An antibody Fv against a bacterial GlcG protein

The target, a bacterial GlcG protein, had the sequence: MFKLADATTIIDAALTEARVRSLAPLAVAVLDAGGHLIAYKREDGAGIVRFDIAFGKAWGSLGMGFGTRELTERAAKNPTFITILASVSGGRMVPSPGGVLVVDQAGEVIGAVGISGDIGDNDEVCAIVGIERAGFRAAPKGLTD

The starting design was: VH: QVQLQESGPGLVKPSETLSLTCTVSGFPAGKSAVHWVRQAPGKGLEWLGVISTDGEAFYNTPFTSRLTISVDTSKNQFSLKLSSVTAADTAVYYCARGDTSQDYHWGQGTLVTVSS VL: EIVLTQSPDFQSVTPKEKVTITCRASQSVLRQLHWYQQKPDQSPKLLIKHVSQLVSGIPSRFSGSGSGTDFTLTINSLEAEDAATYYCQQNYRSFMTFGQGTKLEIK

Co-folded model of the target and the binder:
Amino acid sequence: MFKLADATTIIDAALTEARVRSLAPLAVAVLDAGGHLIAYKREDGAGIVRFDIAFGKAWGSLGMGFGTRELTERAAKNPTFITILASVSGGRMVPSPGGVLVVDQAGEVIGAVGISGDIGDNDEVCAIVGIERAGFRAAPKGLTD
Amino acid sequence: QVQLQESGPGLVKPSETLSLTCTVSGFPAGKSAVHWVRQAPGKGLEWLGVISTDGEAFYNTPFTSRLTISVDTSKNQFSLKLSSVTAADTAVYYCARGDTSQDYHWGQGTLVTVSS
Amino acid sequence: EIVLTQSPDFQSVTPKEKVTITCRASQSVLRQLHWYQQKPDQSPKLLIKHVSQLVSGIPSRFSGSGSGTDFTLTINSLEAEDAATYYCQQNYRSFMTFGQGTKLEIK
Repeated sequence: MFKLADATTIIDAALTEARVRSLAPLAVAVLDAGGHLIAYKREDGAGIVRFDIAFGKAWGSLGMGFGTRELTERAAKNPTFITILASVSGGRMVPSPGGVLVVDQAGEVIGAVGISGDIGDNDEVCAIVGIERAGFRAAPKGLTD
Repeated sequence: QVQLQESGPGLVKPSETLSLTCTVSGFPAGKSAVHWVRQAPGKGLEWLGVISTDGEAFYNTPFTSRLTISVDTSKNQFSLKLSSVTAADTAVYYCARGDTSQDYHWGQGTLVTVSS
Repeated sequence: EIVLTQSPDFQSVTPKEKVTITCRASQSVLRQLHWYQQKPDQSPKLLIKHVSQLVSGIPSRFSGSGSGTDFTLTINSLEAEDAATYYCQQNYRSFMTFGQGTKLEIK
């Protein structure tokens, strides 16, 4: 079962990675499979919108069944449809990397991580490193990627 | 304008400790992750370690027992100490810092020769 | 540990030719792969970040491509000042790892 201790490990590892990379201050949200917040940290200086973006990246990943890397690629091909999805979801379809599914050894999606604060590529790598250091598989696109 | 400058003794005797300083300008040292990289003459680049913006150091595996990286934010300086040196530690030593755009800025490098 | 292997180790090239240098990672580094140029007695200079993003001030004859484990640096229409050693570098799971380098010389 995906627990608070797992989420805390993911967040702390993601933030350590950010500090090694000299990134802008990050916000990191971890959601369970039902889309409920388990844990969240915001580094000093991160703007107030960063929670909503981080949460939306994680939530949208769970809602679509793929990470925001895939959503970003789809947005490039069909921006009108993705804009509609953002409206329908109440702003929880963020087509920028940094929303990553957490997958267990059995291949089940057990949660998601969303990060905001730097460019999407950097947000994504911090999420992936965090997930992997907690012993889970990260899926920034589809589940087979 | 970001600048990094390595300095230290050019010659170190075997078994002693190599000590280098990286002086930075254009950004506060306490808000920078700084990497140390070396290059033996005629060889490739070898990553030594990094000190994070929180002041925590992480080292490349072969150096974990000999290497200390630290920061003095009041002097805008980073330090590297490598103990128990041998001739294999002869290299040009660089410090490097990445900005938030991931553009890396390197110092000029300083040659350290380990010789009796 | 992630190992980056470049090919070739050395290449002697004629000006105005197209040059291709490859970098293979022992495991996926996603898009966290960068290219450096180093001329004799100089510090390394970042050319390309995140596979294909040209650094400001770098000539457009340089380009990068690839993903995952297989990456390519291309120099279209080589110029004499491009004689240097080129390194790929990753910062995905290790904080920095460099390829062994590719030396380009002008014929």

The site was largely helical. The heavy chain met target residues T16 and R19 through S22, while the light chain met V20, R21, V125, I128 and E132. Binder residues are prefixed H: (heavy) or L: (light) and numbered sequentially along each chain; target residues have no prefix. All structures and changes in binding were computed, with nothing measured in the lab.

With H:S52D, H:T53S and H:D99G present, the binder's predicted hold loosened greatly. H:S52 had rested against R19 and V20, and H:T53 had hydrogen-bonded to R19. The candidate could not be placed reliably, so the cause remained unclear.

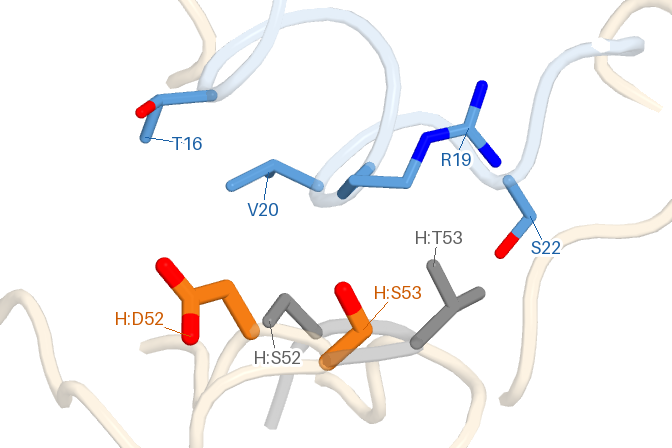
H:S52D and H:T53S near T16, R19, V20 and S22, with old side chains gray, new ones orange and target residues blue. Dashes in these pictures mark polar contacts in a single prediction; the description keeps to bonds found in a majority of the models.

For the H:V50K and H:S52T candidate, the interface was predicted to bind far worse. The lysine still lay against V20, but the threonine only grazed it, and H:T53 lost its backbone hydrogen bond with R19. A charge beside nonpolar V20, or crowding at H:52, may have been responsible.

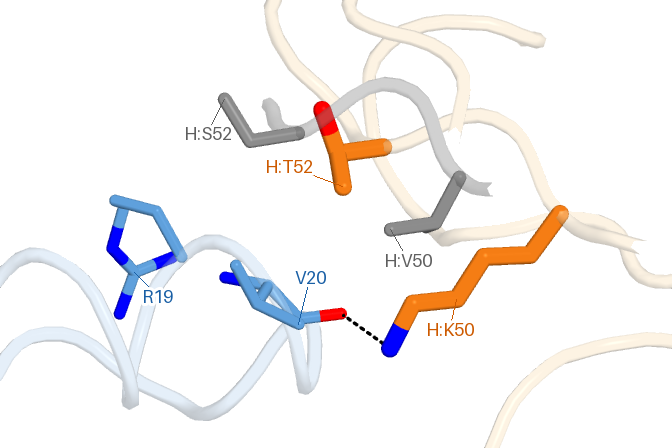
H:S52T and H:V50K beside R19 and V20.

The set H:Q102Y, L:N91Q and L:R93L underperformed the working design, still the starting sequence, in the prediction. The tyrosine reached D118 and I119 but gave up a hydrogen bond to the R21 backbone, and the leucine traded a salt bridge with E132 for contact with V129. The new contacts apparently did not repay the losses.

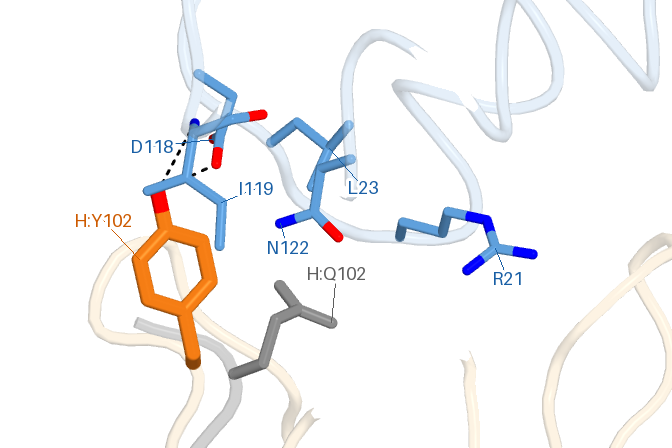
H:Q102Y with R21, L23, D118, I119 and N122.

The modelled grip of the H:S32Q and L:Q32D candidate stayed about the same, and neither change was kept. The aspartate formed a salt bridge with R21 in place of a hydrogen bond. Losing glutamine's contact with V125, and the bond from H:Q102 to the R21 backbone, may have offset this.

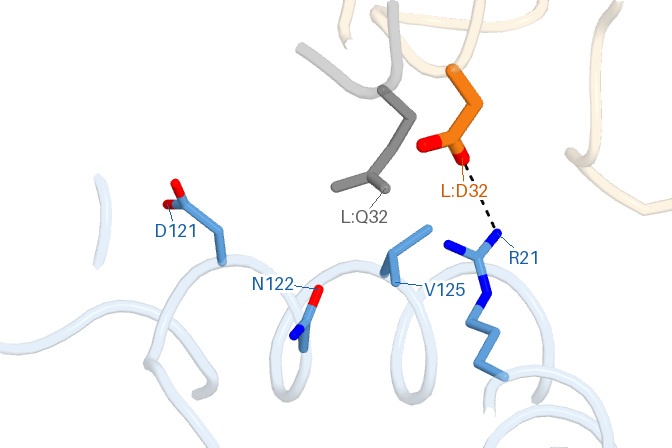
L:Q32D with R21, D121, N122 and V125.

With H:S52D, H:Q102D and L:N91Y in place, the predicted hold loosened. The tyrosine leaned on R21, but H:D52 no longer rested on R19, and H:D102 found no stable partner. Backbone hydrogen bonds from H:A33 to S22 and H:T53 to R19 also disappeared, suggesting a poorly seated heavy chain.

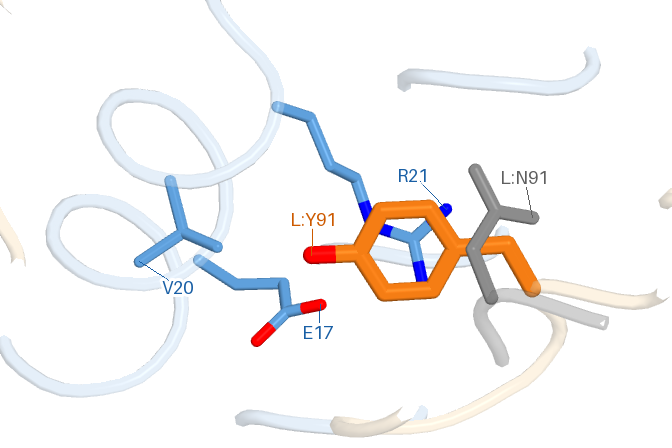
L:N91Y beside E17, V20 and R21.

For the candidate with H:T100S, L:L30W, L:N91D and L:R93E, predicted binding improved, and it became the working design. Where leucine had only brushed I128, tryptophan spread across I128, E132, A138 and P140. L:D91 added a salt bridge with R21, and the H:S100 backbone bonded to N122, although the bridge from L:R93 to E132 was lost. A broad ring on a mostly nonpolar patch and an acid beside arginine were both plausible gains, but neither was tested alone.

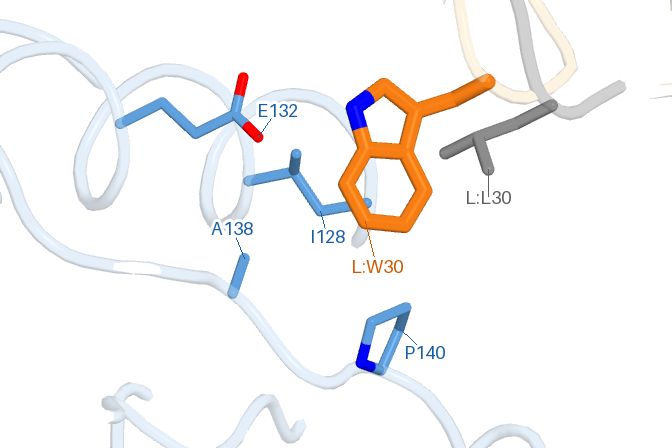
L:L30W with I128, E132, A138 and P140.

The set H:A33R, H:S52Q, H:D54K and L:R31I fell far below the new working design in predicted binding. No dependable placement emerged. The changes put positive charges near R19, enlarged a small residue that had fitted against V20, and removed the arginine paired with D121; any of these could have hurt.

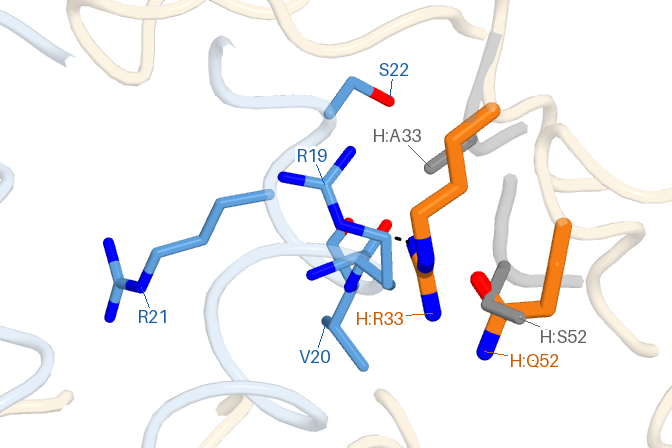
H:A33R and H:S52Q near R19, V20, R21 and S22.

The computed grip of the L:W30V, L:D91N and L:F95L candidate loosened sharply. The binder shifted, losing the tryptophan's patch, the R21 salt bridge and the hydrogen bond from L:Y92 to E132. New contact between L:L95 and V20 seemed small compensation.

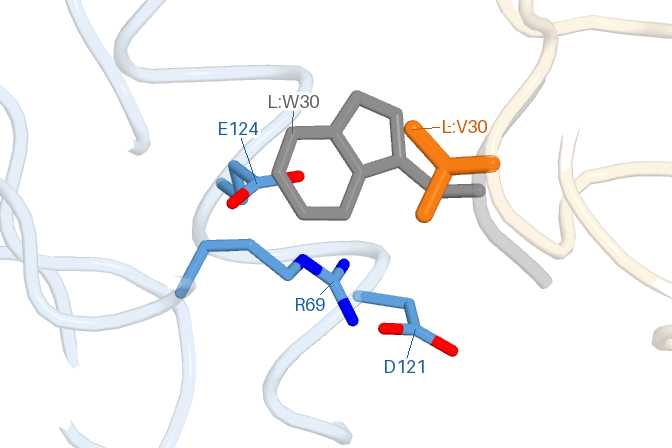
L:W30V near R69, D121 and E124, with the old binder laid onto the new pose.

Given H:S32R, H:V50I, H:S52G and L:F95I, the hold was expected to loosen greatly. H:V50 had touched V20 and H:S52 had touched R19, but the new arrangement was too uncertain for contacts to explain the loss.

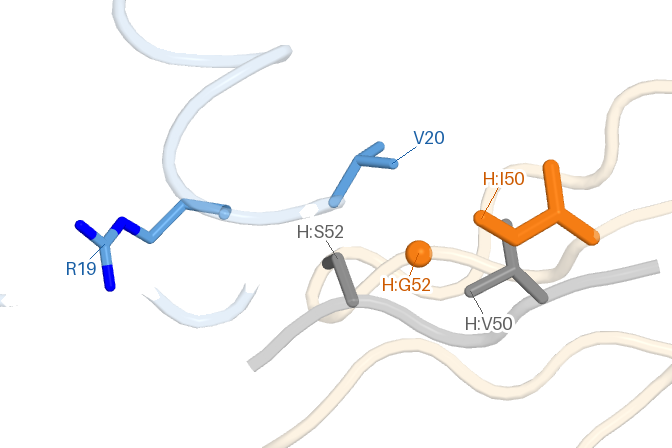
H:S52G and H:V50I beside R19 and V20.

For the H:D54F, H:R97K and L:F95W candidate, the modelled interface bound far worse. Phenylalanine kept contact with R19 but lacked aspartate's complementary charge. The new tryptophan reached E17 and V20, while hydrogen bonds from H:G98 to S22 and H:Q102 to N122 vanished. Added bulk may have disturbed the neighboring loops.

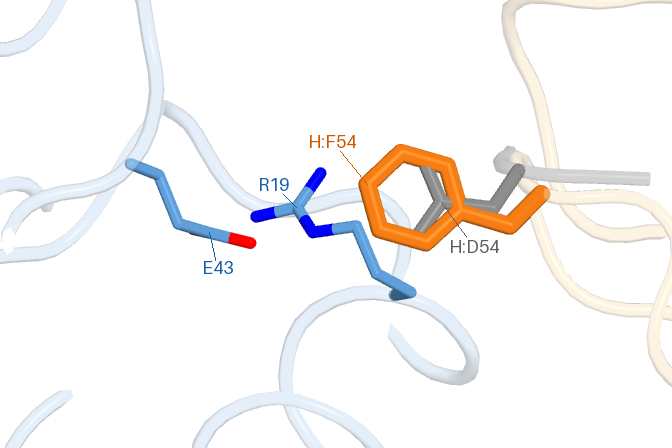
H:D54F with R19 and E43.

The pair L:W30V and L:Y92F roughly matched the working design in predicted binding and was not kept. Valine gave up the tryptophan's patch, and phenylalanine stayed on I128 and V129 without the hydrogen bond to E132. The L:D91 salt bridge also went. New contacts from H:T53 to R19 and S22, and from H:S100 to L23, may have compensated.

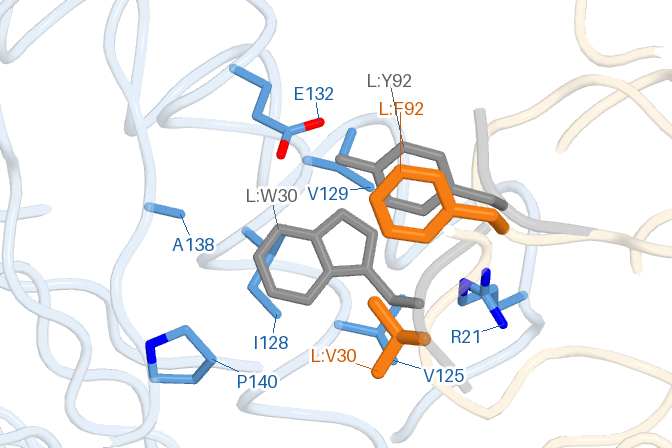
L:Y92F and L:W30V with R21, V125, I128, V129, E132, A138 and P140.

The predicted grip of the H:H35D, H:R97W and L:F95Y candidate weakened greatly, and its position could not be established. The replaced residues had made little or no contact with the target, so they may instead have supported the loops or the pairing of the chains.

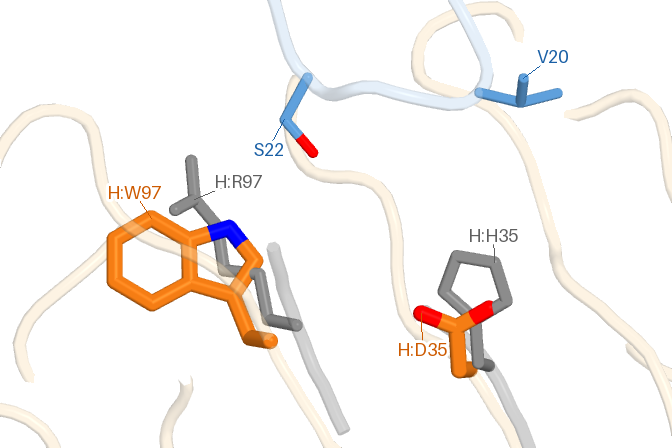
H:H35D and H:R97W near V20 and S22, with the candidate laid onto the earlier design's pose.

With H:G98L and L:Y92F present, the predicted hold tightened, and both changes entered the working design. Leucine kept glycine's backbone hydrogen bond to S22 and added a side chain against R21. Phenylalanine lost the hydrogen bond to E132 but lay along V125, I128, V129 and E132. Better nonpolar packing was a likely reason, though neither change was isolated.

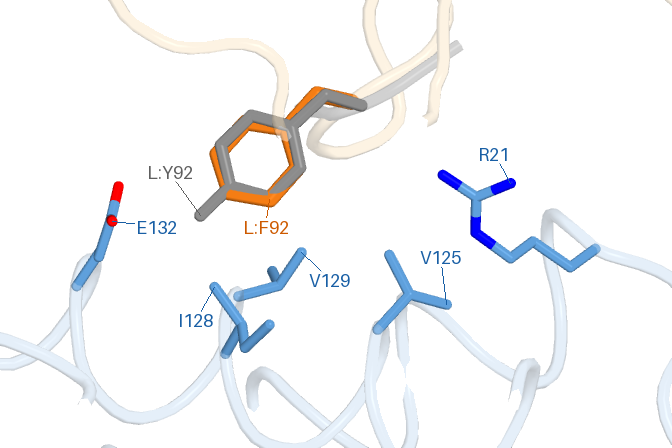
L:Y92F with R21, V125, I128, V129 and E132.

For the H:L98V and L:Q32N candidate, computed binding was worse. Valine preserved the contacts with R21 and S22, but asparagine scarcely reached V125, where glutamine had rested. Both side chains were shorter and may have filled the interface less well.

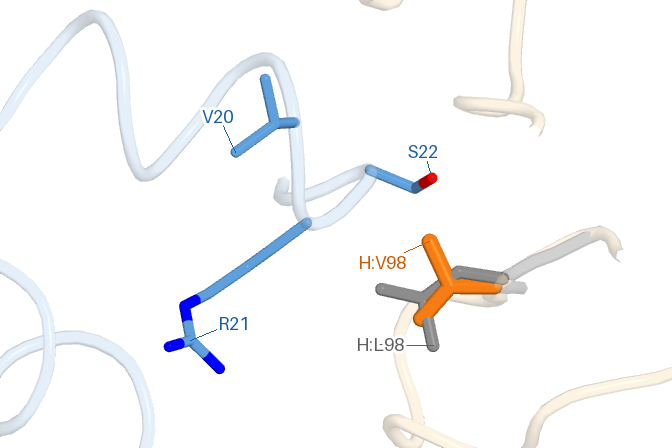
H:L98V beside V20, R21 and S22.

The set H:S32D, H:F58L and L:E93G outperformed the working design in predicted binding and was kept. H:D32 settled against S22, while H:L58 largely withdrew from T16 and V20. Glycine gave up a salt bridge with R133 but hydrogen-bonded through its backbone to E17 and R133. It also removed a negative charge beside E132, which may have contributed to the joint gain.

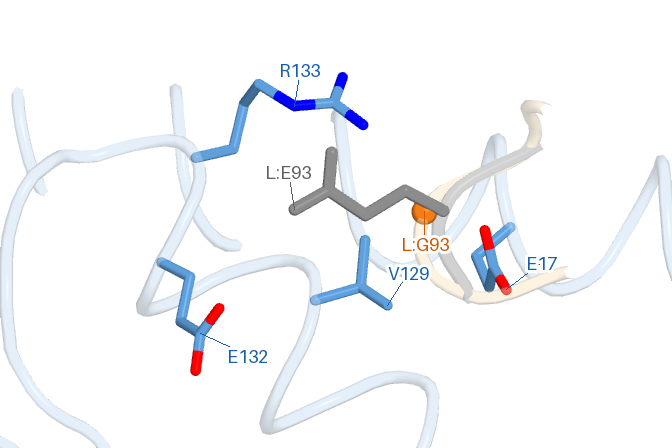
L:E93G with E17, V129, E132 and R133.

This candidate was the best overall, with a confidently modelled interface and far better predicted binding than the start. It carried H:S32D, H:F58L, H:G98L, H:T100S, L:L30W, L:N91D, L:Y92F and L:R93G.

Its sequence was: VH: QVQLQESGPGLVKPSETLSLTCTVSGFPAGKDAVHWVRQAPGKGLEWLGVISTDGEALYNTPFTSRLTISVDTSKNQFSLKLSSVTAADTAVYYCARLDSSQDYHWGQGTLVTVSS VL: EIVLTQSPDFQSVTPKEKVTITCRASQSVWRQLHWYQQKPDQSPKLLIKHVSQLVSGIPSRFSGSGSGTDFTLTINSLEAEDAATYYCQQDFGSFMTFGQGTKLEIK

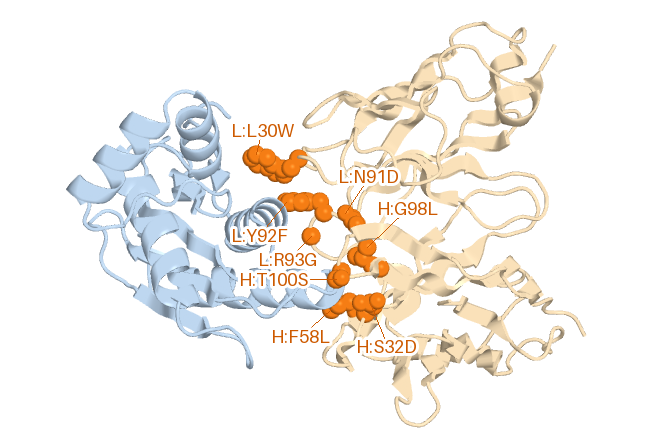
The final complex, with the target pale blue, the binder pale orange and side chains that differ from the start as orange spheres.

The predictions favored a binder that fitted closely around R19 through S22 and covered the nonpolar surface at V125, I128 and V129. On the first stretch, they favored compact side chains at H:A33, H:V50 and H:S52 against V20, with hydrogen-bonding H:T53 and acidic H:D54 at R19. R21 was best surrounded by an acid at L:91, leucine at H:98 and glutamine at H:102. On the nonpolar surface, they favored aromatic rings at L:30 and L:92 and the reach of glutamine at L:32, although valine at L:30 was tolerated in one combination. At the edges, L:R31 paired with D121, and glycine at L:93 offered backbone bonds without a charge beside E132.

The predictions disfavored positive charges facing R19 and V20, and every candidate that replaced H:V50, H:S52, H:D54, H:R97 or L:F95, even though the last two made little direct contact. Because changes always came in groups, these preferences applied more firmly to combinations than to any single residue.